Client: The target is Immunity protein 30 domain-containing protein: MTIGNVYSGEWSSVKEAENNFLFAKHYFRKSHDFFEKILLIINNVSEQGAVLRFIRDEDFDNSHLEILIPIVIDIAVDGNIDNFHFARDVLIKNSKNNIVRDGLTSIFDELIISRDEYMYRRVAELLIFLSYNDLRERLMDECKKSNNDDIKEIYSDFIKKYNIS

The starting minibinder is: MPSSFSRAQLSSAIRFADAALQLGSPTGDPRLDRAIERLARFVEARLASSSASSFLEDLARFISEDLGLSYEEMVRYLRRARRRRRREARR

Predicted starting complex, target first:
């Protein structure tokens, strides 16, 4: 008797939606061209959040990650305000994989030269979450040495907020 | 001359391809617009391959040798793409 059941109709709807979602993900992954589709979808800003959550939640091999991670880094450091934290989640999930460290290292000189306060703040916070302390210290030294007061302020702000040196 | 690329060059190649495919043409530069159209076809053809491990090297080579775009040109495009993305995000 469903009316007298411990389960509510609302909970049953949640379980049905979850099953449908898992089923759809399973079928998407079986398609021959699923990875090509991911790369097309990640270019669409309105779909970007959903695909970043998919990349965060699913397993990818290193050959796929070598292609994805540079793109995900760009979104994490300079992406849309609605989506950059999903990109950060992908990087955190894969933080023990050298592909992430190498990808961040590869953009580090470009970042320093840009003197872009917005990117500096996002990268500084990301490096804390990844525990990449050598890169974090390099970035903080650049902030401390800068002739730009806004960039110098990043050093002060991050010392206070995260109790780092 | 050499076919090997630094990690930074490989990273810039895929970042350039992603930005170019996202933002597309026209850029106001007909040479770059034609290069972006050729890049889209290259990525589509090569990405369907199961050999993703060589894709980054092939992409970097295609950009530099076939499209004739230098590392500096790619980095410059990425800076413009960043500024454009920020303006559009504010709308």
């Amino acid at each position: 008797m469903t009316i007298g059941n411990v389960y509510s109709g609302e909970w049953s709807s949640v379980k049905e939606a979850e099953n449908n979602f898992l089923f759809a993900k399973h079928y998407f992954r079986k398609s021959h061209d699923f990875f090509e589709k991911i790369l097309l979808i990640i270019n669409n800003v309105s779909e970007q959040g959903a695909v970043l959550r998919f990349i965060r939640d699913e397993d990818f091999d290193n050959s796929h990650l070598e292609i994805l991670i540079p793109i995900v880094i760009d979104i994490a450091v300079d992406g849309n305000i609605d989506n950059f934290h999903f990109a950060r989640d992908v990087l955190i999930k894969n933080s023990k994989n050298n592909i992430v460290r190498d990808g961040l290292t590869s953009i580090f000189d470009e970042l320093i030269i840009s003197r872009d306060e917005y990117m500096y703040r996002r990268v500084a916070e990301l490096l804390i979450f990844l525990s990449y302390n050598d890169l974090r210290e390099r970035l903080m030294d650049e902030c401390k040495k800068s002739n730009n007061d806004d960039i110098k302020e990043i050093y002060s702000d991050f010392i206070k907020k995260y109790n780092i040196s | 001359m050499p076919s090997s690329f630094s990690r930074a060059q490989l990273s810039s190649a895929i970042r350039f391809a992603d930005a170019a495919l996202q933002l597309g043409s026209p850029t106001g530069d007909p040479r770059l617009d034609r290069a972006i159209e050729r890049l889209a076809r290259f990525v589509e053809a090569r990405l369907a391959s199961s050999s993703a491990s060589s894709f980054l090297e092939d992409l970097a080579r295609f950009i530099s040798e076939d499209l004739g775009l230098s590392y500096e040109e790619m980095v410059r495009y990425l800076r413009r793409a960043r500024r454009r993305r920020r303006r559009e995000a504010r709308r």

Consultant: All structures and binding effects here are computed predictions, not experimental measurements.

Client: The first round is D18S+E44L. Binder D18, in helix 1, rests against target I71, while E44, in helix 2, grazes target E36. Is the pair tolerated without loss of affinity?

Consultant: Yes, predicted affinity even improves, making this the parent. S18 keeps I71 and hydrogen-bonds to target N43, while L44 meets target L40. Binder L21 also reaches N43, and R82 and R85 form salt bridges with target D78. Shedding charges near hydrophobic residues probably helps, though neither mutation can be credited alone.

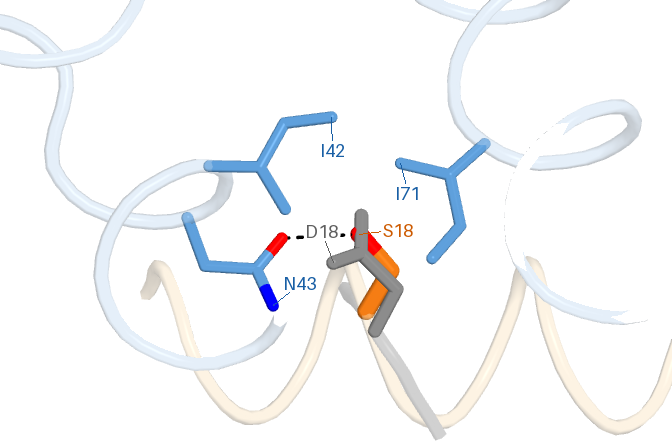
D18S, with the old side chain gray, the new one orange, and target I42, N43 and I71 blue. Dashes in these pictures mark polar contacts in a single prediction; the discussion ignores those that don't recur across predictions.

Client: In helix 1, S11 hydrogen-bonds to target S106. Is S11N an upgrade over the parent?

Consultant: Yes, it's a predicted upgrade and carries forward. N11 keeps that bond and adds target P70, although binder R7 loses target D102. The longer side chain may fit more snugly in this parent.

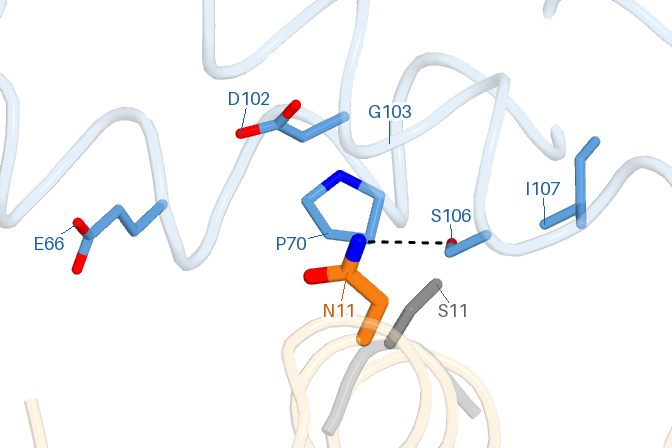
S11N near target P70, S106 and I107.

Client: A8, in helix 1, skims target S106, and L44 contacts target L40. In which direction does A8L+L44F push binding?

Consultant: Sharply downward in the prediction, so the parent stays. No reliable bound arrangement emerges. Both side chains grow, so crowding is plausible, but there are no contacts to confirm it.

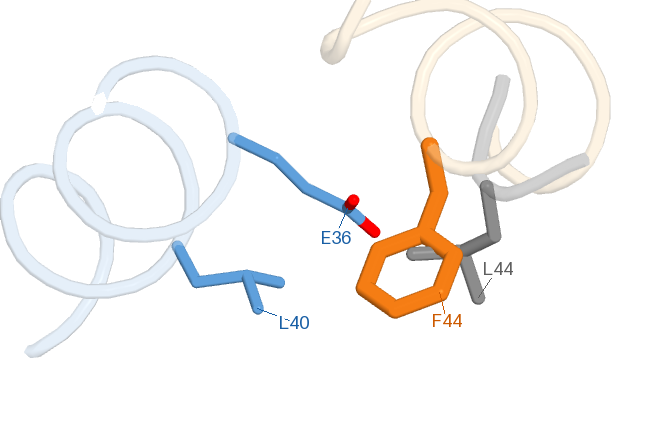
L44F beside target E36 and L40.

Client: A40, in helix 2, has no consistent target partner, while loop residue A52 touches target S63. Is A40V+A52P tolerated?

Consultant: Yes, and modelled affinity rises, giving a new parent. P52 lies against target H64 as well as S63, whereas V40 still lacks a partner. Proline may stiffen the loop in a useful shape, though an indirect effect of valine remains possible.

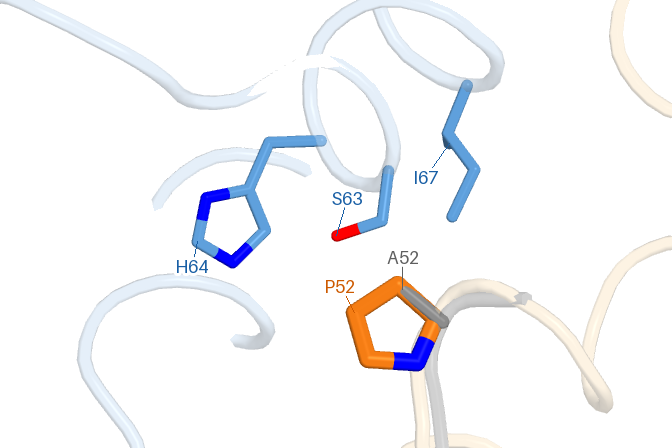
A52P with target S63, H64 and I67.

Client: R7, in helix 1, forms a salt bridge with target E66, and A89, in helix 4, brushes target N80. Is R7V+A89Y an upgrade?

Consultant: No, it's predicted to be a sideways move and isn't kept. V7 loses the bridge and only grazes target D102, while Y89 settles against target V45, G79 and N80. The loss and gain may cancel.

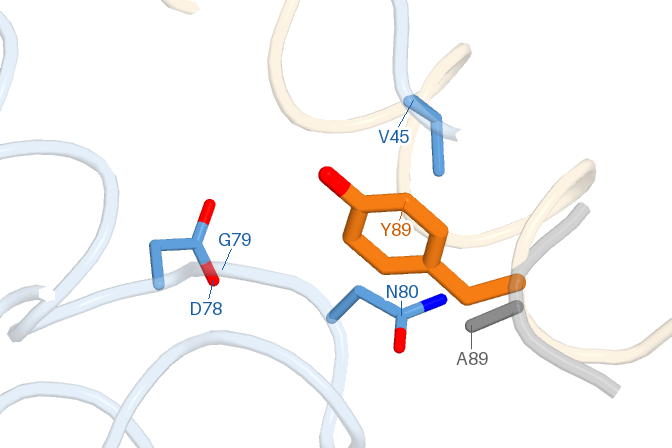
A89Y near target V45, G79 and N80.

Client: F55, in helix 3, leans on target I67, and R85, in helix 4, pairs with target D78. Which way does F55T+R85M push binding?

Consultant: Far downward, as computed, and the binder can't be placed with confidence. Threonine offers much less hydrophobic surface and methionine has no charge, so either could be responsible.

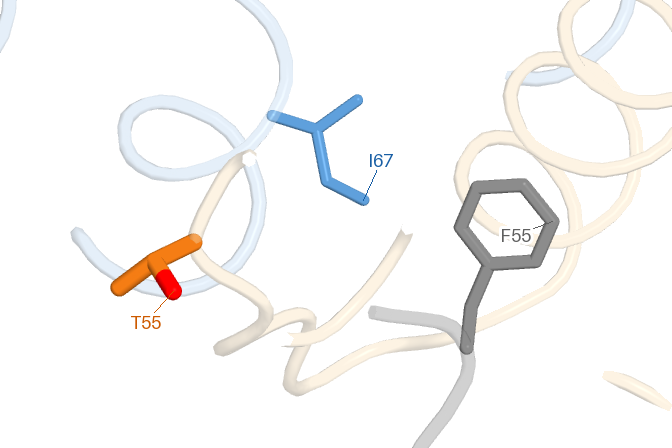
F55T beside target I67, with the variant laid onto the parent's pose.

Client: L56, in helix 3, contacts target E66 and I67. R86, in helix 4, bridges to target D78 and D116 and touches Y118. Is L56K+R86A tolerated?

Consultant: No, much of the predicted affinity is lost. K56 forms a salt bridge with E66 but leaves I67, and A86 holds nothing steadily. Binder R7 switches from E66 to target D102, and Q22 hydrogen-bonds to target N43. These polar gains apparently can't replace the lost packing and bridges.

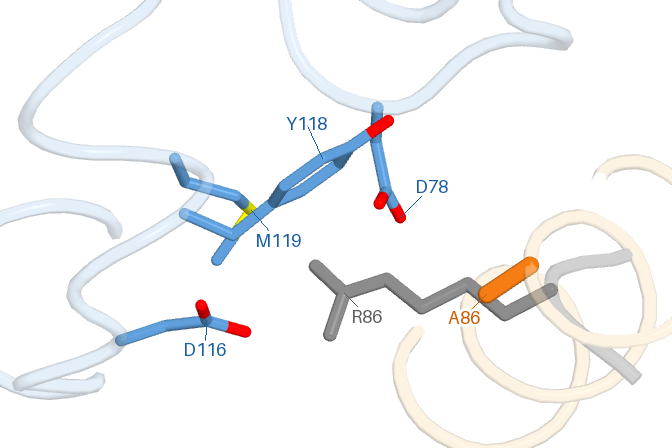
R86A with target D78, D116 and Y118.

Client: Q22, in helix 1, sits against target N43, and the parent retains R86 with its salt bridges. Is Q22I+R86Y an upgrade?

Consultant: No, it's a predicted downgrade. I22 keeps N43 and Y86 keeps target Y118, but the bridges vanish. Binder L44 and F55 also lose target L40 and I67 respectively, while L47 picks up L40. Position 86 probably needs its positive charge, though this pair doesn't isolate it.

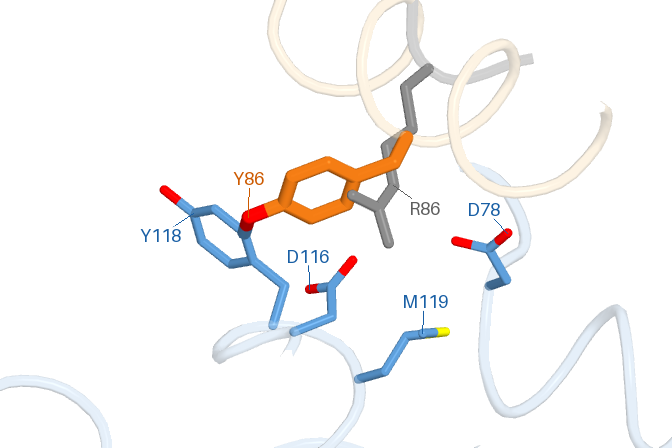
R86Y with target D78, D116 and Y118.

Client: In helix 1, A8 lies at the edge of target S106. R15 contacts target P70 and I107 and forms salt bridges with D74 and E110. Where does A8Y+R15H send binding?

Consultant: Steeply downward in the model, with no trustworthy complex. Histidine is shorter than arginine and mostly neutral, so it may miss those acids. Tyrosine might also be too bulky at position 8.

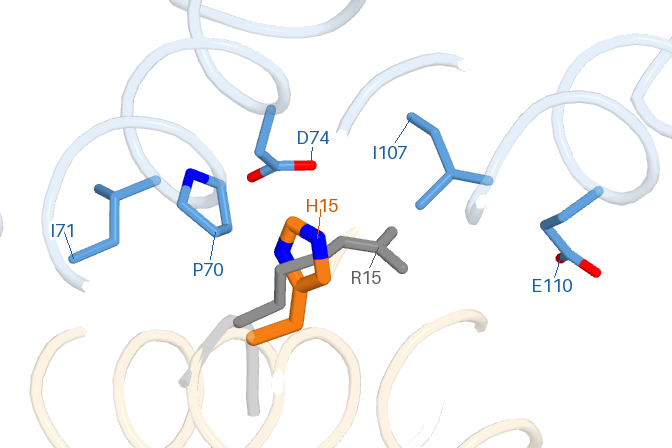
R15H among target P70, D74, I107 and E110.

Client: I14, in helix 1, nestles against target I67, P70 and I71. R82, in helix 4, pairs with target D78 and touches M119. Does affinity survive I14E+R82Y?

Consultant: No, it's expected to fall heavily, and the binder's placement becomes uncertain. Putting a charge into a hydrophobic patch and removing a salt bridge could each be costly.

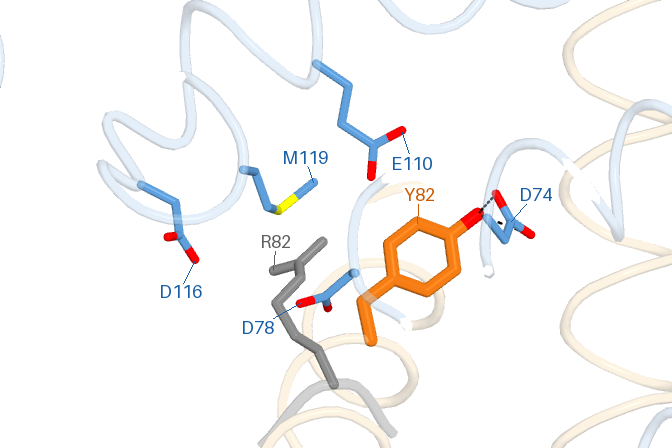
R82Y near target D78, D116 and M119.

Client: A48, in helix 2, and loop residue S53 make only glancing contact with target E36 and S63 respectively. Is A48P+S53D an upgrade?

Consultant: No, it's a large predicted downgrade, without a dependable binding mode. Such slight contacts don't explain it, but proline may disrupt helix 2, or aspartate may be unwelcome near an acidic surface.

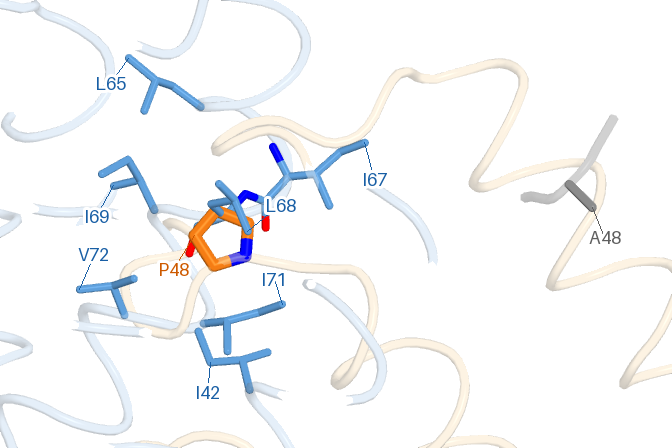
A48P with target I67, L68 and I71, the variant overlaid on the parent's pose.

Client: Binder R15 pairs with target D74 and E110. In which direction does R15E alone push binding?

Consultant: Strongly downward, by prediction, leaving no convincing bound structure. This isolates position 15, where reversing the charge likely turns attraction into repulsion.

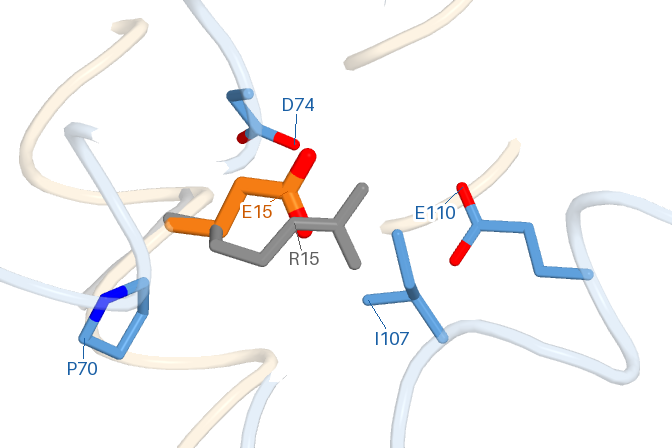
R15E near target D74 and E110, with the variant superimposed on the parent's pose.

Client: S18 hydrogen-bonds to target N43 and touches I71, while L56 lies against target E66 and I67. Is S18T+L56E tolerated?

Consultant: No, computed affinity drops greatly, and the new contacts can't be assigned. Glutamate may repel E66 and suit I67 poorly, and threonine's extra methyl could crowd its site.

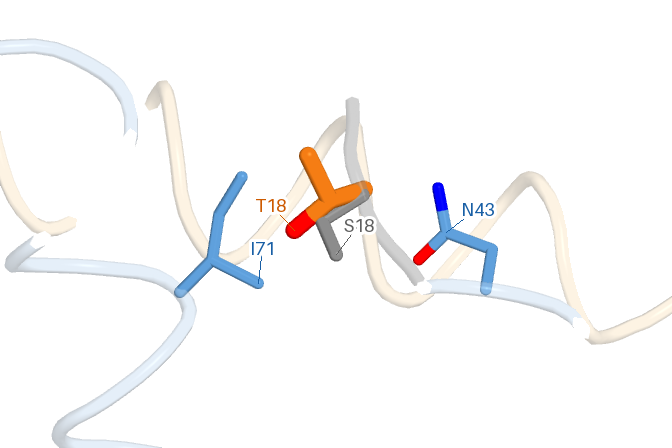
S18T beside target N43 and I71.

Client: L21, in helix 1, meets target N43, and L47, in helix 2, rests on target E36 and L39. Does L21N+L47Y improve on the parent?

Consultant: No, it's a major downgrade in predicted binding, with no clear docking position. Asparagine may give up useful nonpolar contact, or tyrosine may not fit where leucine does.

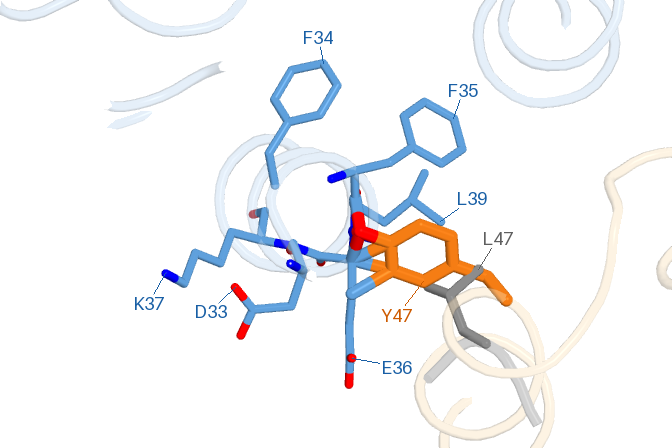
L47Y near target F35, E36 and L39.

Client: In helix 1, N11 touches target P70 and hydrogen-bonds to S106, while binder S12 has no lasting contact. Which way does N11S+S12A move binding?

Consultant: Upward in the prediction, so both are kept. S11 only skims target P70, S106 and I107, and A12 has no steady partner. Binder R7 gains a salt bridge to target D102 and Y71 a hydrogen bond to target E110, while R15 loses its bridge to target D74. The local contacts don't explain the gain. Since asparagine beats serine when changed alone, alanine may be helping by stabilizing the helix, but it isn't tested separately.

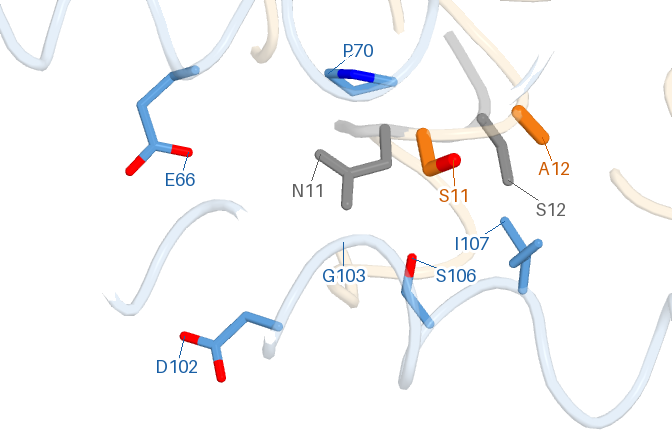
N11S+S12A near target P70, D102, S106 and I107.

Client: Which design is best overall?

Consultant: That one, carrying S12A+D18S+A40V+E44L+A52P. It has a confidently modelled interface and is predicted to bind far better than the start: MPSSFSRAQLSAAIRFASAALQLGSPTGDPRLDRAIERLVRFVLARLASSSPSSFLEDLARFISEDLGLSYEEMVRYLRRARRRRRREARR

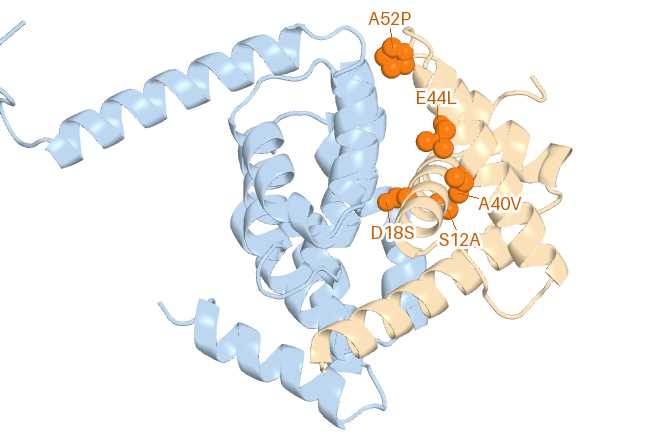
The final complex, with the target pale blue, the binder pale orange, and side chains that differ from the start as orange spheres.

Client: What does this target want from a binder?

Consultant: The predictions favor a hydrophobic center flanked by positive charge. Binder I14, F55 and L56 cover the target patch around I67, P70 and I71, with L47 against target L39. Arginines suit the target's acids: R15 pairs with E110, and R82, R85 and R86 gather around D78, reaching D74 and D116 too. R7 appears more negotiable.

The favored design also has a small hydrogen-bonding residue at binder position 18, leucine at 44 and proline in the loop at 52. The predictions argue against acids at 14, 15 or 56, stripping the arginines around target D78, bulk at 8, and proline within helix 2. Of those warnings, only the one at 15 rests on a lone mutation; the rest are inferred from pairs.